Side-chain replacements in a nanobody against an IS110 family transposase

The surface covered by the nanobody was mostly one face of a helix in an IS110 family transposase from a Saprospiraceae bacterium. Lysines and a small hydrophobic patch lay toward one end, followed by a more polar stretch of glutamate, histidine and lysine. A neighboring loop and parts of nearby helices completed the site.

Target sequence: MGAEQNLKEWKPLGNFFYDLRILTRQHEVLQKNITSEKNRLHAAETAARQVKIELTQIKQLITFLKKQLAIIEVEIHKMIETNPTYKDKFARVCKLHGIATLSAATIIAETGGFELFENYKQVVSYAGYDVVENQSGKTSRQN

Starting nanobody sequence: EVQLVESGGGVVQPGGSLRLSCVASRIGYRLDYIAWYRQTPGNQRDWLATIVPLDVTSYADSVKGRFTVSRDNAKNTVYLQMNSLRPEDTALYYCRDTQYGYWGQGTLVTVSS

Predicted structure:
């Protein structure tokens, strides 16, 4: 009789979480693109010969991508901070788990909202985080 | 362990201006993701403005056009420039590191004649 528990843990996302997921996925795409272009720049800079226009164009693309990333970051922050229903829940998650607001936004958008934070270890394993376990000494924990 | 410190609060007449500053208590701590908030007694803290890397900014509708957030990397300081102040801007003003959740203790702004 496990199907009942599985169905109860899944819920459709509302417009807030749907939009948040789009933004956090866009953020991940931009980060991956920046990393790829940085790797390409490094390879070009360490090649036997450098061609200036190639280096210039790669640097310009990285600058553009970083600006797009920053724009997405302020949009995510604004979206969270202007939502009176969820802003305090986000703040509590970040405080209790010692994680950045953007990391919390990504986890919450992908796992279907705040209900999954009742299962702390499940959320950490899903996202690959172990920050709270690294900080689990008595002096670093708050009730 | 990190404490953010606001300063620059005070008493000002309606229509006046103030500039608030936000610094970190730890030398070398980067102020990359900083937001400003304000709070009146009995209410939640209201978000006002955010600044992130490359000085990209965002503002709440209630302050857009009157408040400007900025950063001086040489001084490792984030500012909130508040212009055209109104009595309803009277509040305790906080900066927050939105990446790690650290808050300052607040600086009081009073707008009254």

All structures and binding outcomes described here came from computation, and none was measured. Residues were numbered sequentially along each chain, without an antibody numbering scheme. Each variant was built on the best design so far, called the template.

The first variant carried Val56Trp in the binder's CDR2, where valine had rested against target Lys67, Ala70, Ile71 and Val74. With Val56Trp in place, the binder was predicted to underperform the template by a wide margin. Tryptophan lost Val74 while keeping the other partners, and binder Tyr37 no longer lay against target Glu81. The indole was probably too bulky for a patch that accommodated valine.

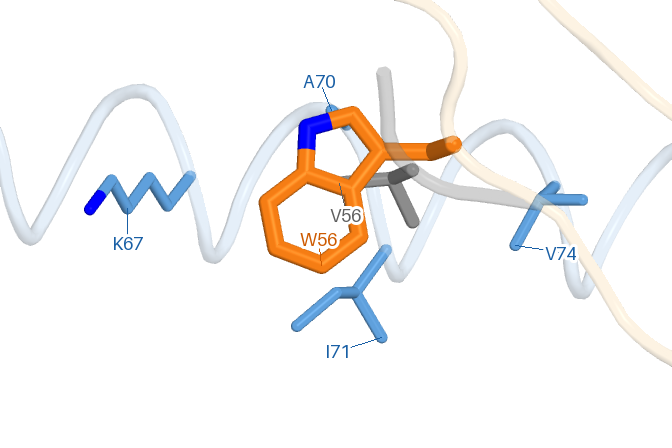
Val56Trp beside target Lys67, Ala70, Ile71 and Val74, with the old side chain in gray, the new one in orange and target residues in blue. In every panel, a dashed line is a polar contact in that particular model; a bond that most other predictions lack is treated as absent in the text.

Thr50Glu in CDR2 was paired with Thr98His in CDR3. Thr50 had grazed target His77, while Thr98 had hydrogen-bonded to His77 and, through the backbone, to target Thr101. For predicted binding, the pair was very harmful. No reliable binding arrangement emerged, so contacts could not explain the loss.

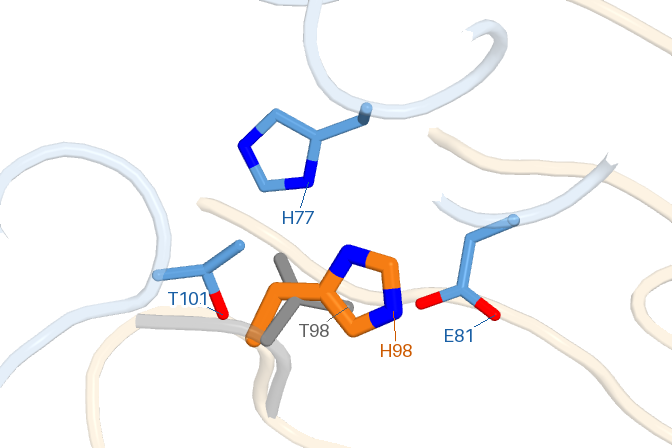
Thr98His with target His77, Glu81 and Thr101, the variant overlaid on the template's pose.

Tyr33Gln replaced a CDR1 tyrosine that had hydrogen-bonded to target Glu73 and lain against both Glu73 and His77. With it applied, modelled binding was reduced. Glutamine only brushed Glu73, and the binder shifted, bringing its Trp47 and Thr50 into contact with His77. A flexible amide apparently could not substitute for the broad ring and its hydroxyl.

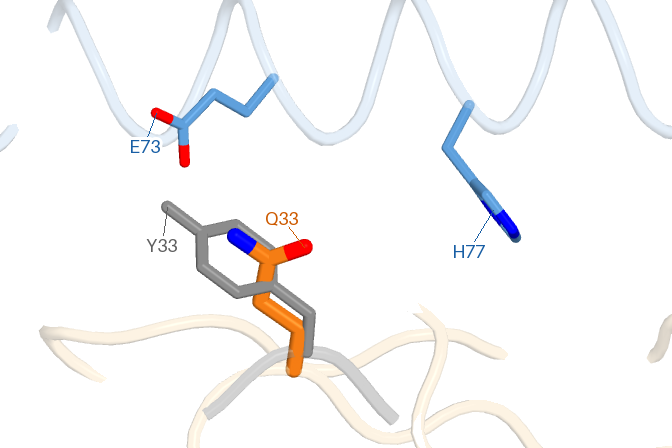
Tyr33Gln with target Glu73 and His77.

Val56Ser and Arg96Asp changed the valine on the hydrophobic patch and a CDR3 arginine that had formed a salt bridge with target Glu81. Following these replacements, the complex was computed to be much less stable, and the binder could not be placed with confidence. Serine offered less nonpolar surface, and aspartate may have been repelled by Glu81, but the two effects were not separated.

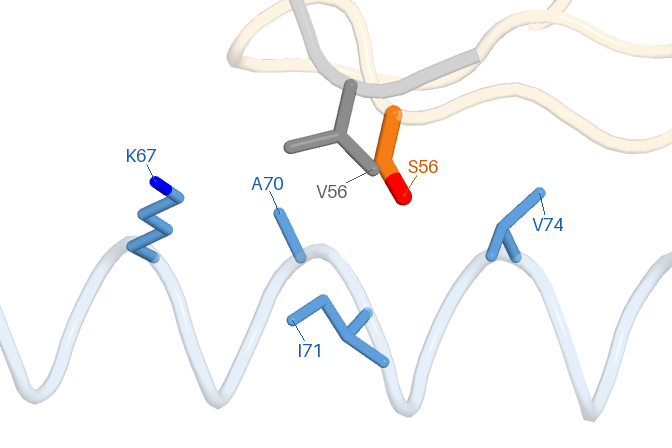
Val56Ser with target Lys67, Ala70, Ile71 and Val74.

Pro53Thr and Ser58Ala both fell in CDR2. Pro53 had lightly touched target Ala70 and Glu73, and Ser58 had sat against target Val74. Applied to this binder, the pair was predicted to be beneficial for binding, and both replacements entered the template. Thr53 kept the same faint contacts, while Ala58 met target Lys78 as well as Val74. The binder resettled with its Trp47 and Thr50 against target His77, Thr50 forming a hydrogen bond. Alanine may have suited the nonpolar Val74 better than serine, and removing proline may have relaxed the loop, though neither could be credited alone.

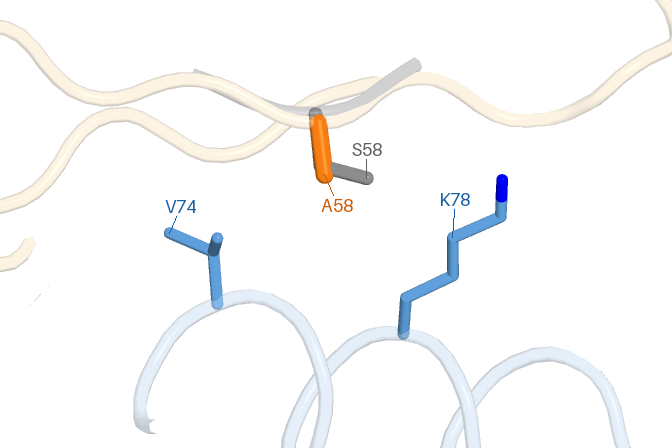
Ser58Ala with target Val74 and Lys78.

Leu54Ile and Thr57Asn came next, also in CDR2. Leu54 had leaned on target Lys66 and Lys67, whereas Thr57 had scarcely reached target Val74. This variant was predicted to bind far less avidly than the template. It gave no dependable pose to interpret. Isoleucine branches closer to the backbone than leucine and might have disturbed the loop, but the asparagine could equally have been responsible.

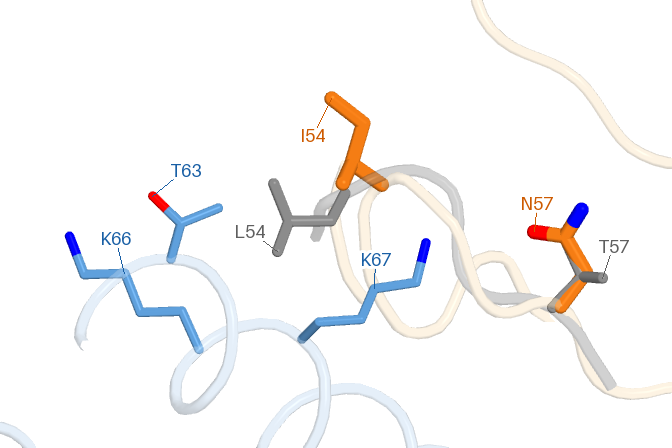
Leu54Ile and Thr57Asn with target Thr63, Lys66 and Lys67, the variant overlaid on the template's pose.

Ala35Val in CDR1 and Thr57Leu enlarged residues that had made only marginal contact with target His77 and Val74, respectively. With both in place, the modelled binder appeared to underperform the template. The new side chains stayed marginal, but the pose moved. Binder Arg45 gained a salt bridge to target Asp88, and Thr98 a hydrogen bond to His77. Meanwhile Trp47 left His77, Thr50 lost its hydrogen bond there, and Ala58 left Val74. Those central losses presumably outweighed the gains.

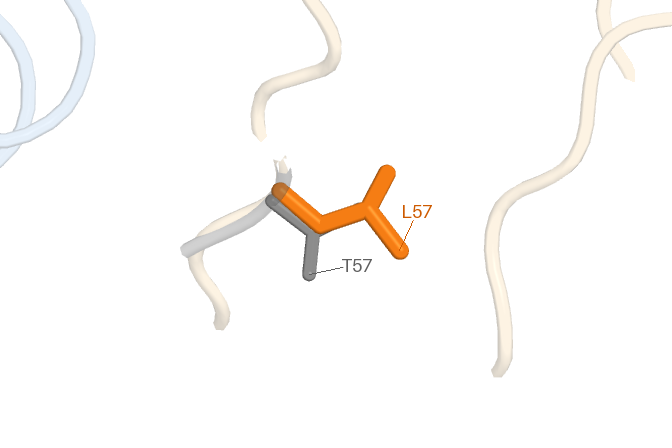
Thr57Leu, with no target residue near enough to be drawn.

Asp32Asn altered a CDR1 residue with no persistent target contact, and Leu54Lys replaced the leucine lying against target Lys66 and Lys67. For binding to the target, the combination was computed to be very harmful. Neither new residue held a steady contact, and in the shifted pose binder Val56 lost Lys67. Repulsion between the new lysine and the target's lysines was a plausible cause, although Asp32Asn was not tested separately.

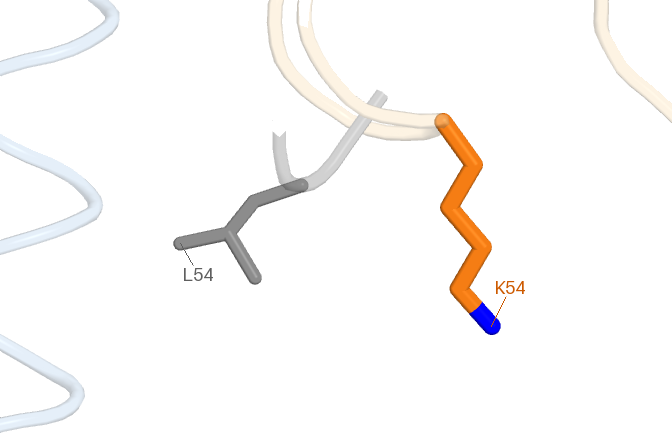
Leu54Lys with the template overlaid on the new pose and no target residue near enough to be drawn.

Leu54His was combined with Thr98Glu. In the template, Leu54 lay on target Lys66 and Lys67, and Thr98 rested against target His77. With these applied, predicted binding was sharply reduced. His54 still met both lysines. Glu98 lay against His77 and hydrogen-bonded to it, but came close to the like-charged target Glu81. The binder moved, and its Tyr33 lost hold of target Glu73. Charge repulsion and the displaced tyrosine probably cost more than the new bond returned.

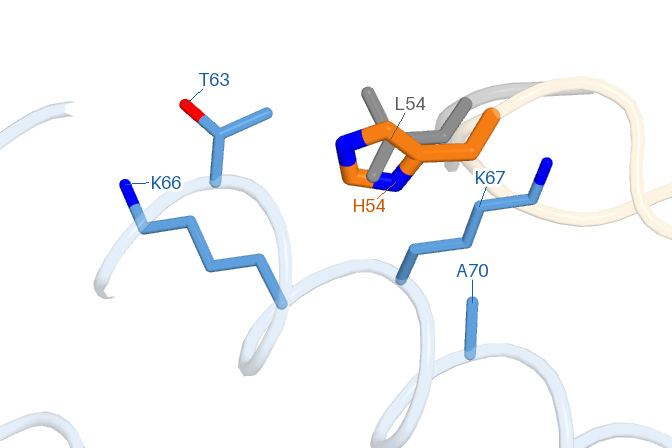
Leu54His with target Thr63, Lys66, Lys67 and Ala70.

Thr53Ala and the CDR3 replacement Gln99Met sat at the rim, where Thr53 had skimmed target Ala70 and Glu73, and Gln99 had skimmed target Ala100. Following the pair, the complex was predicted to be less stable. Ala53 retained only the light contact with Ala70, and Met99 stayed just within reach of Ala100. These small differences did not explain the result.

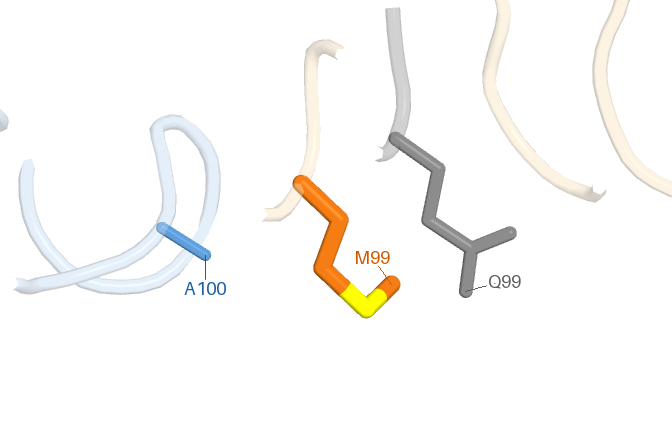
Gln99Met with target Ala100.

Ala35Asn and Ala58His put larger polar groups in place of two alanines. Ala35 had brushed target His77, and Ala58 had fitted against target Val74 and Lys78. Applied together, they were predicted to be strongly detrimental to binding. Asn35 hydrogen-bonded to target Glu81, and His58 to target Glu75 and Lys78, with further contacts appearing as the pose shifted. However, position 58 gave up Val74, binder Tyr37 and Trp47 no longer pressed on Glu81, and Trp47 also left His77. New hydrogen bonds, which must compete with water, seemed a poor exchange for that close fit.

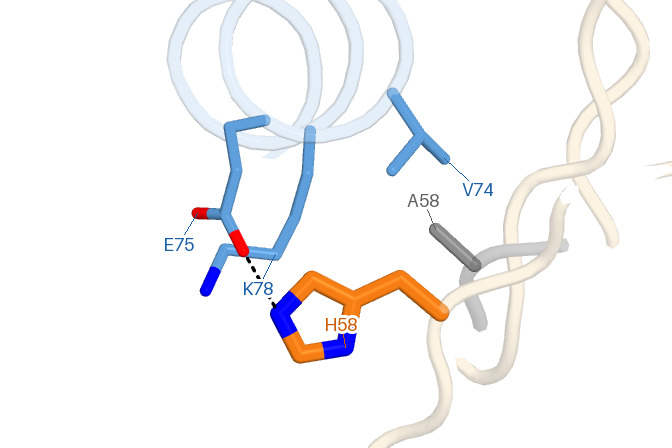
Ala58His with target Val74, Glu75 and Lys78.

Thr98Ile was made alone, at the CDR3 threonine that had rested on target His77. The variant was expected to bind more avidly than the template, and it became the new template. Ile98 stayed against His77 and added a backbone hydrogen bond to target Thr101, an interaction also present in the starting design. Isoleucine kept threonine's branched shape while offering more nonpolar surface, which probably seated it better on the histidine ring and helped position the backbone.

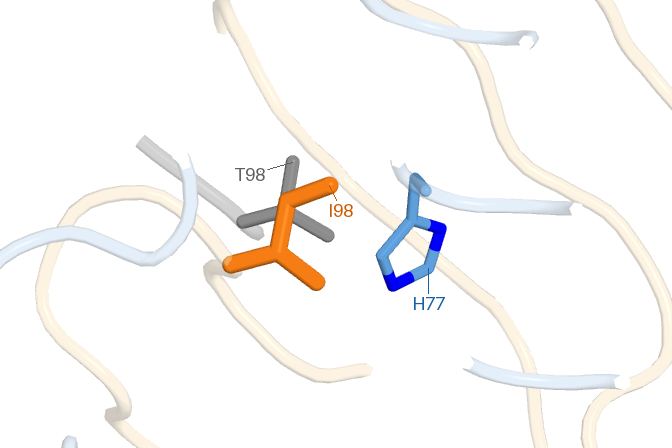
Thr98Ile with target His77.

Tyr33Ala was paired with Tyr59Lys in CDR2. Tyr33 had lain against target Glu73 and hydrogen-bonded to it, while Tyr59 had only grazed target Lys78. With the pair in place, the binder was predicted to fall short of the template. Ala33 had no lasting target contact, and Lys59 remained at the fringe of Lys78. Losing the tyrosine's hold on Glu73 was the likelier cause, in line with Tyr33Gln, though the added positive charge may have contributed.

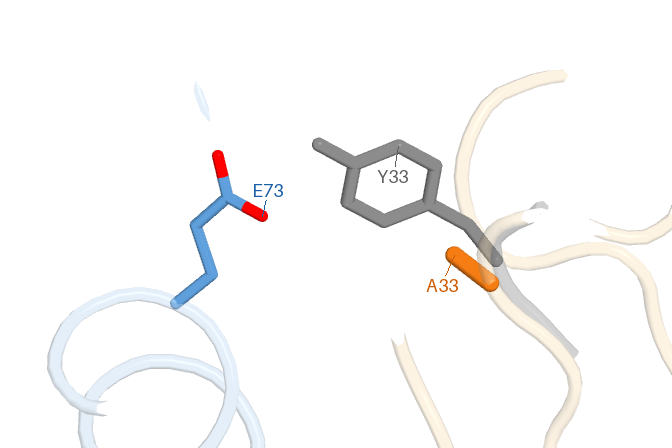
Tyr33Ala with target Glu73.

Ala58Thr and Arg96Asn changed the alanine, by then resting on target Val74 alone, and the arginine bridged to target Glu81. For predicted binding, the pair was essentially inconsequential, and the template was kept. Thr58 maintained the Val74 contact, while Asn96 found no steady partner. Elsewhere, binder Tyr33 reached target Leu102, and target Lys78 gained a backbone hydrogen bond with binder Tyr59 and a salt bridge with binder Asp61. Either the Arg96 salt bridge mattered little or these gains made up for it.

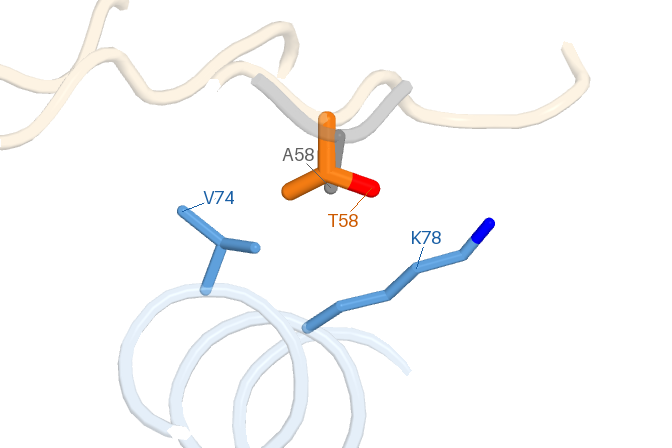
Ala58Thr with target Val74 and Lys78.

Tyr33Trp exchanged the ring that had covered and hydrogen-bonded to target Glu73 for a larger one. With it applied, computed binding was reduced. Tryptophan lay against Glu73 and also reached target Leu102, but the hydrogen bond was gone. Together with the glutamine and alanine results, this suggested that the site favored tyrosine's particular combination of ring and hydroxyl.

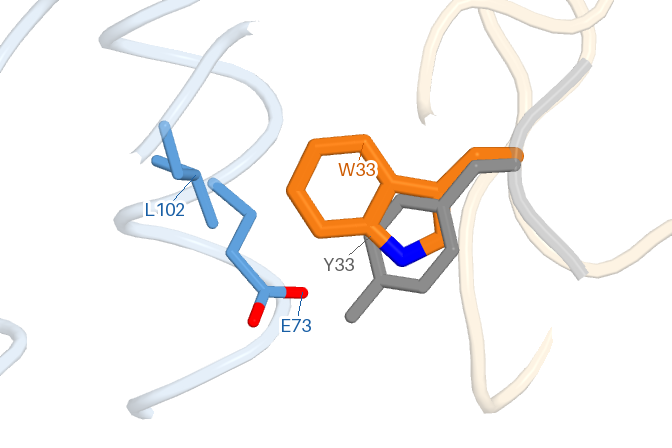
Tyr33Trp with target Glu73 and Leu102.

Thr53Tyr and Leu54Glu changed adjacent CDR2 residues. Thr53 had faintly contacted target Ala70 and Glu73, and Leu54 had spanned target Lys66 and Lys67. Following these replacements, the modelled complex was less stable. Tyr53 settled against Ala70 and Glu73, hydrogen-bonding to Glu73 and to the Ala70 backbone, while Glu54 kept only Lys67 and formed no salt bridge. Leucine may have matched the lysines' hydrocarbon stems better than an opposite charge did, although a cost from the bulky tyrosine could not be excluded.

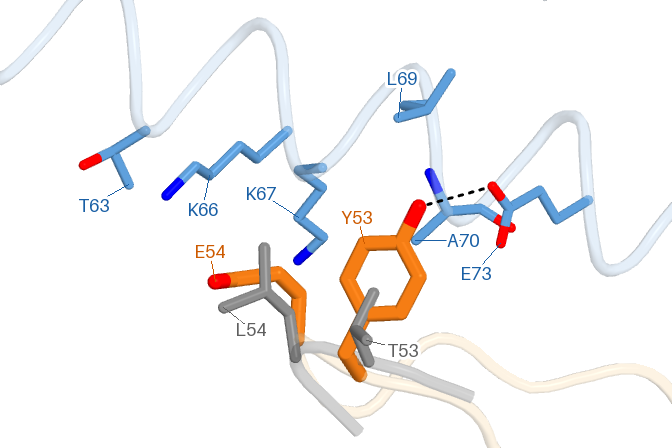
Thr53Tyr and Leu54Glu with target Thr63, Lys66, Lys67, Leu69, Ala70 and Glu73.

The best design overall carried Pro53Thr, Ser58Ala and Thr98Ile. It was predicted to bind better than the starting nanobody, and its interface was modelled with confidence.

Final nanobody sequence: EVQLVESGGGVVQPGGSLRLSCVASRIGYRLDYIAWYRQTPGNQRDWLATIVTLDVTAYADSVKGRFTVSRDNAKNTVYLQMNSLRPEDTALYYCRDIQYGYWGQGTLVTVSS

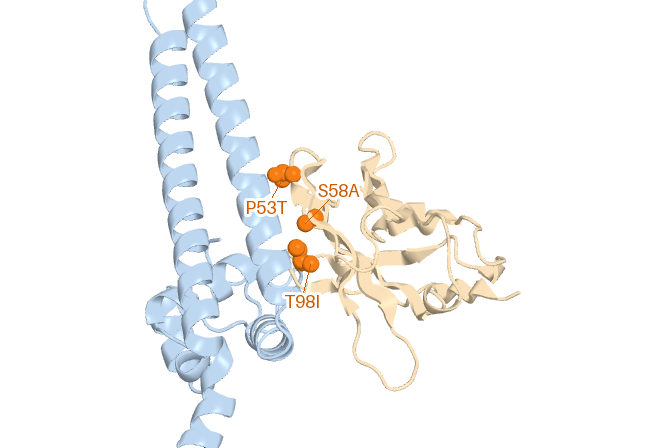
The whole final complex, with the target in pale blue, the binder in pale orange and side chains that differ from the start as orange spheres.

The predictions favored compact nonpolar side chains over the target's hydrophobic patch. Binder Val52 and Val56 together covered target Ala70, Ile71 and Val74, with Leu54 against target Lys66 and Lys67. A small residue at binder position 58 suited Val74, with alanine retained and threonine tolerated in a paired variant. Along the polar stretch, the models favored binder Tyr33 for target Glu73 and Ile98 for target His77, supported by binder Thr50 on His77 and by framework Tyr37 and Trp47 on His77 and Glu81. The salt bridge from binder Arg96 appeared replaceable when other contacts formed.

The predictions disfavored great bulk at binder position 56 and every tested replacement of Tyr33. Paired variants also argued, less directly, against replacing Leu54, especially with a positive charge, and against bringing acidic side chains near target Glu81. Preserving the snug fit along the helix was generally favored over adding hydrogen bonds at its expense.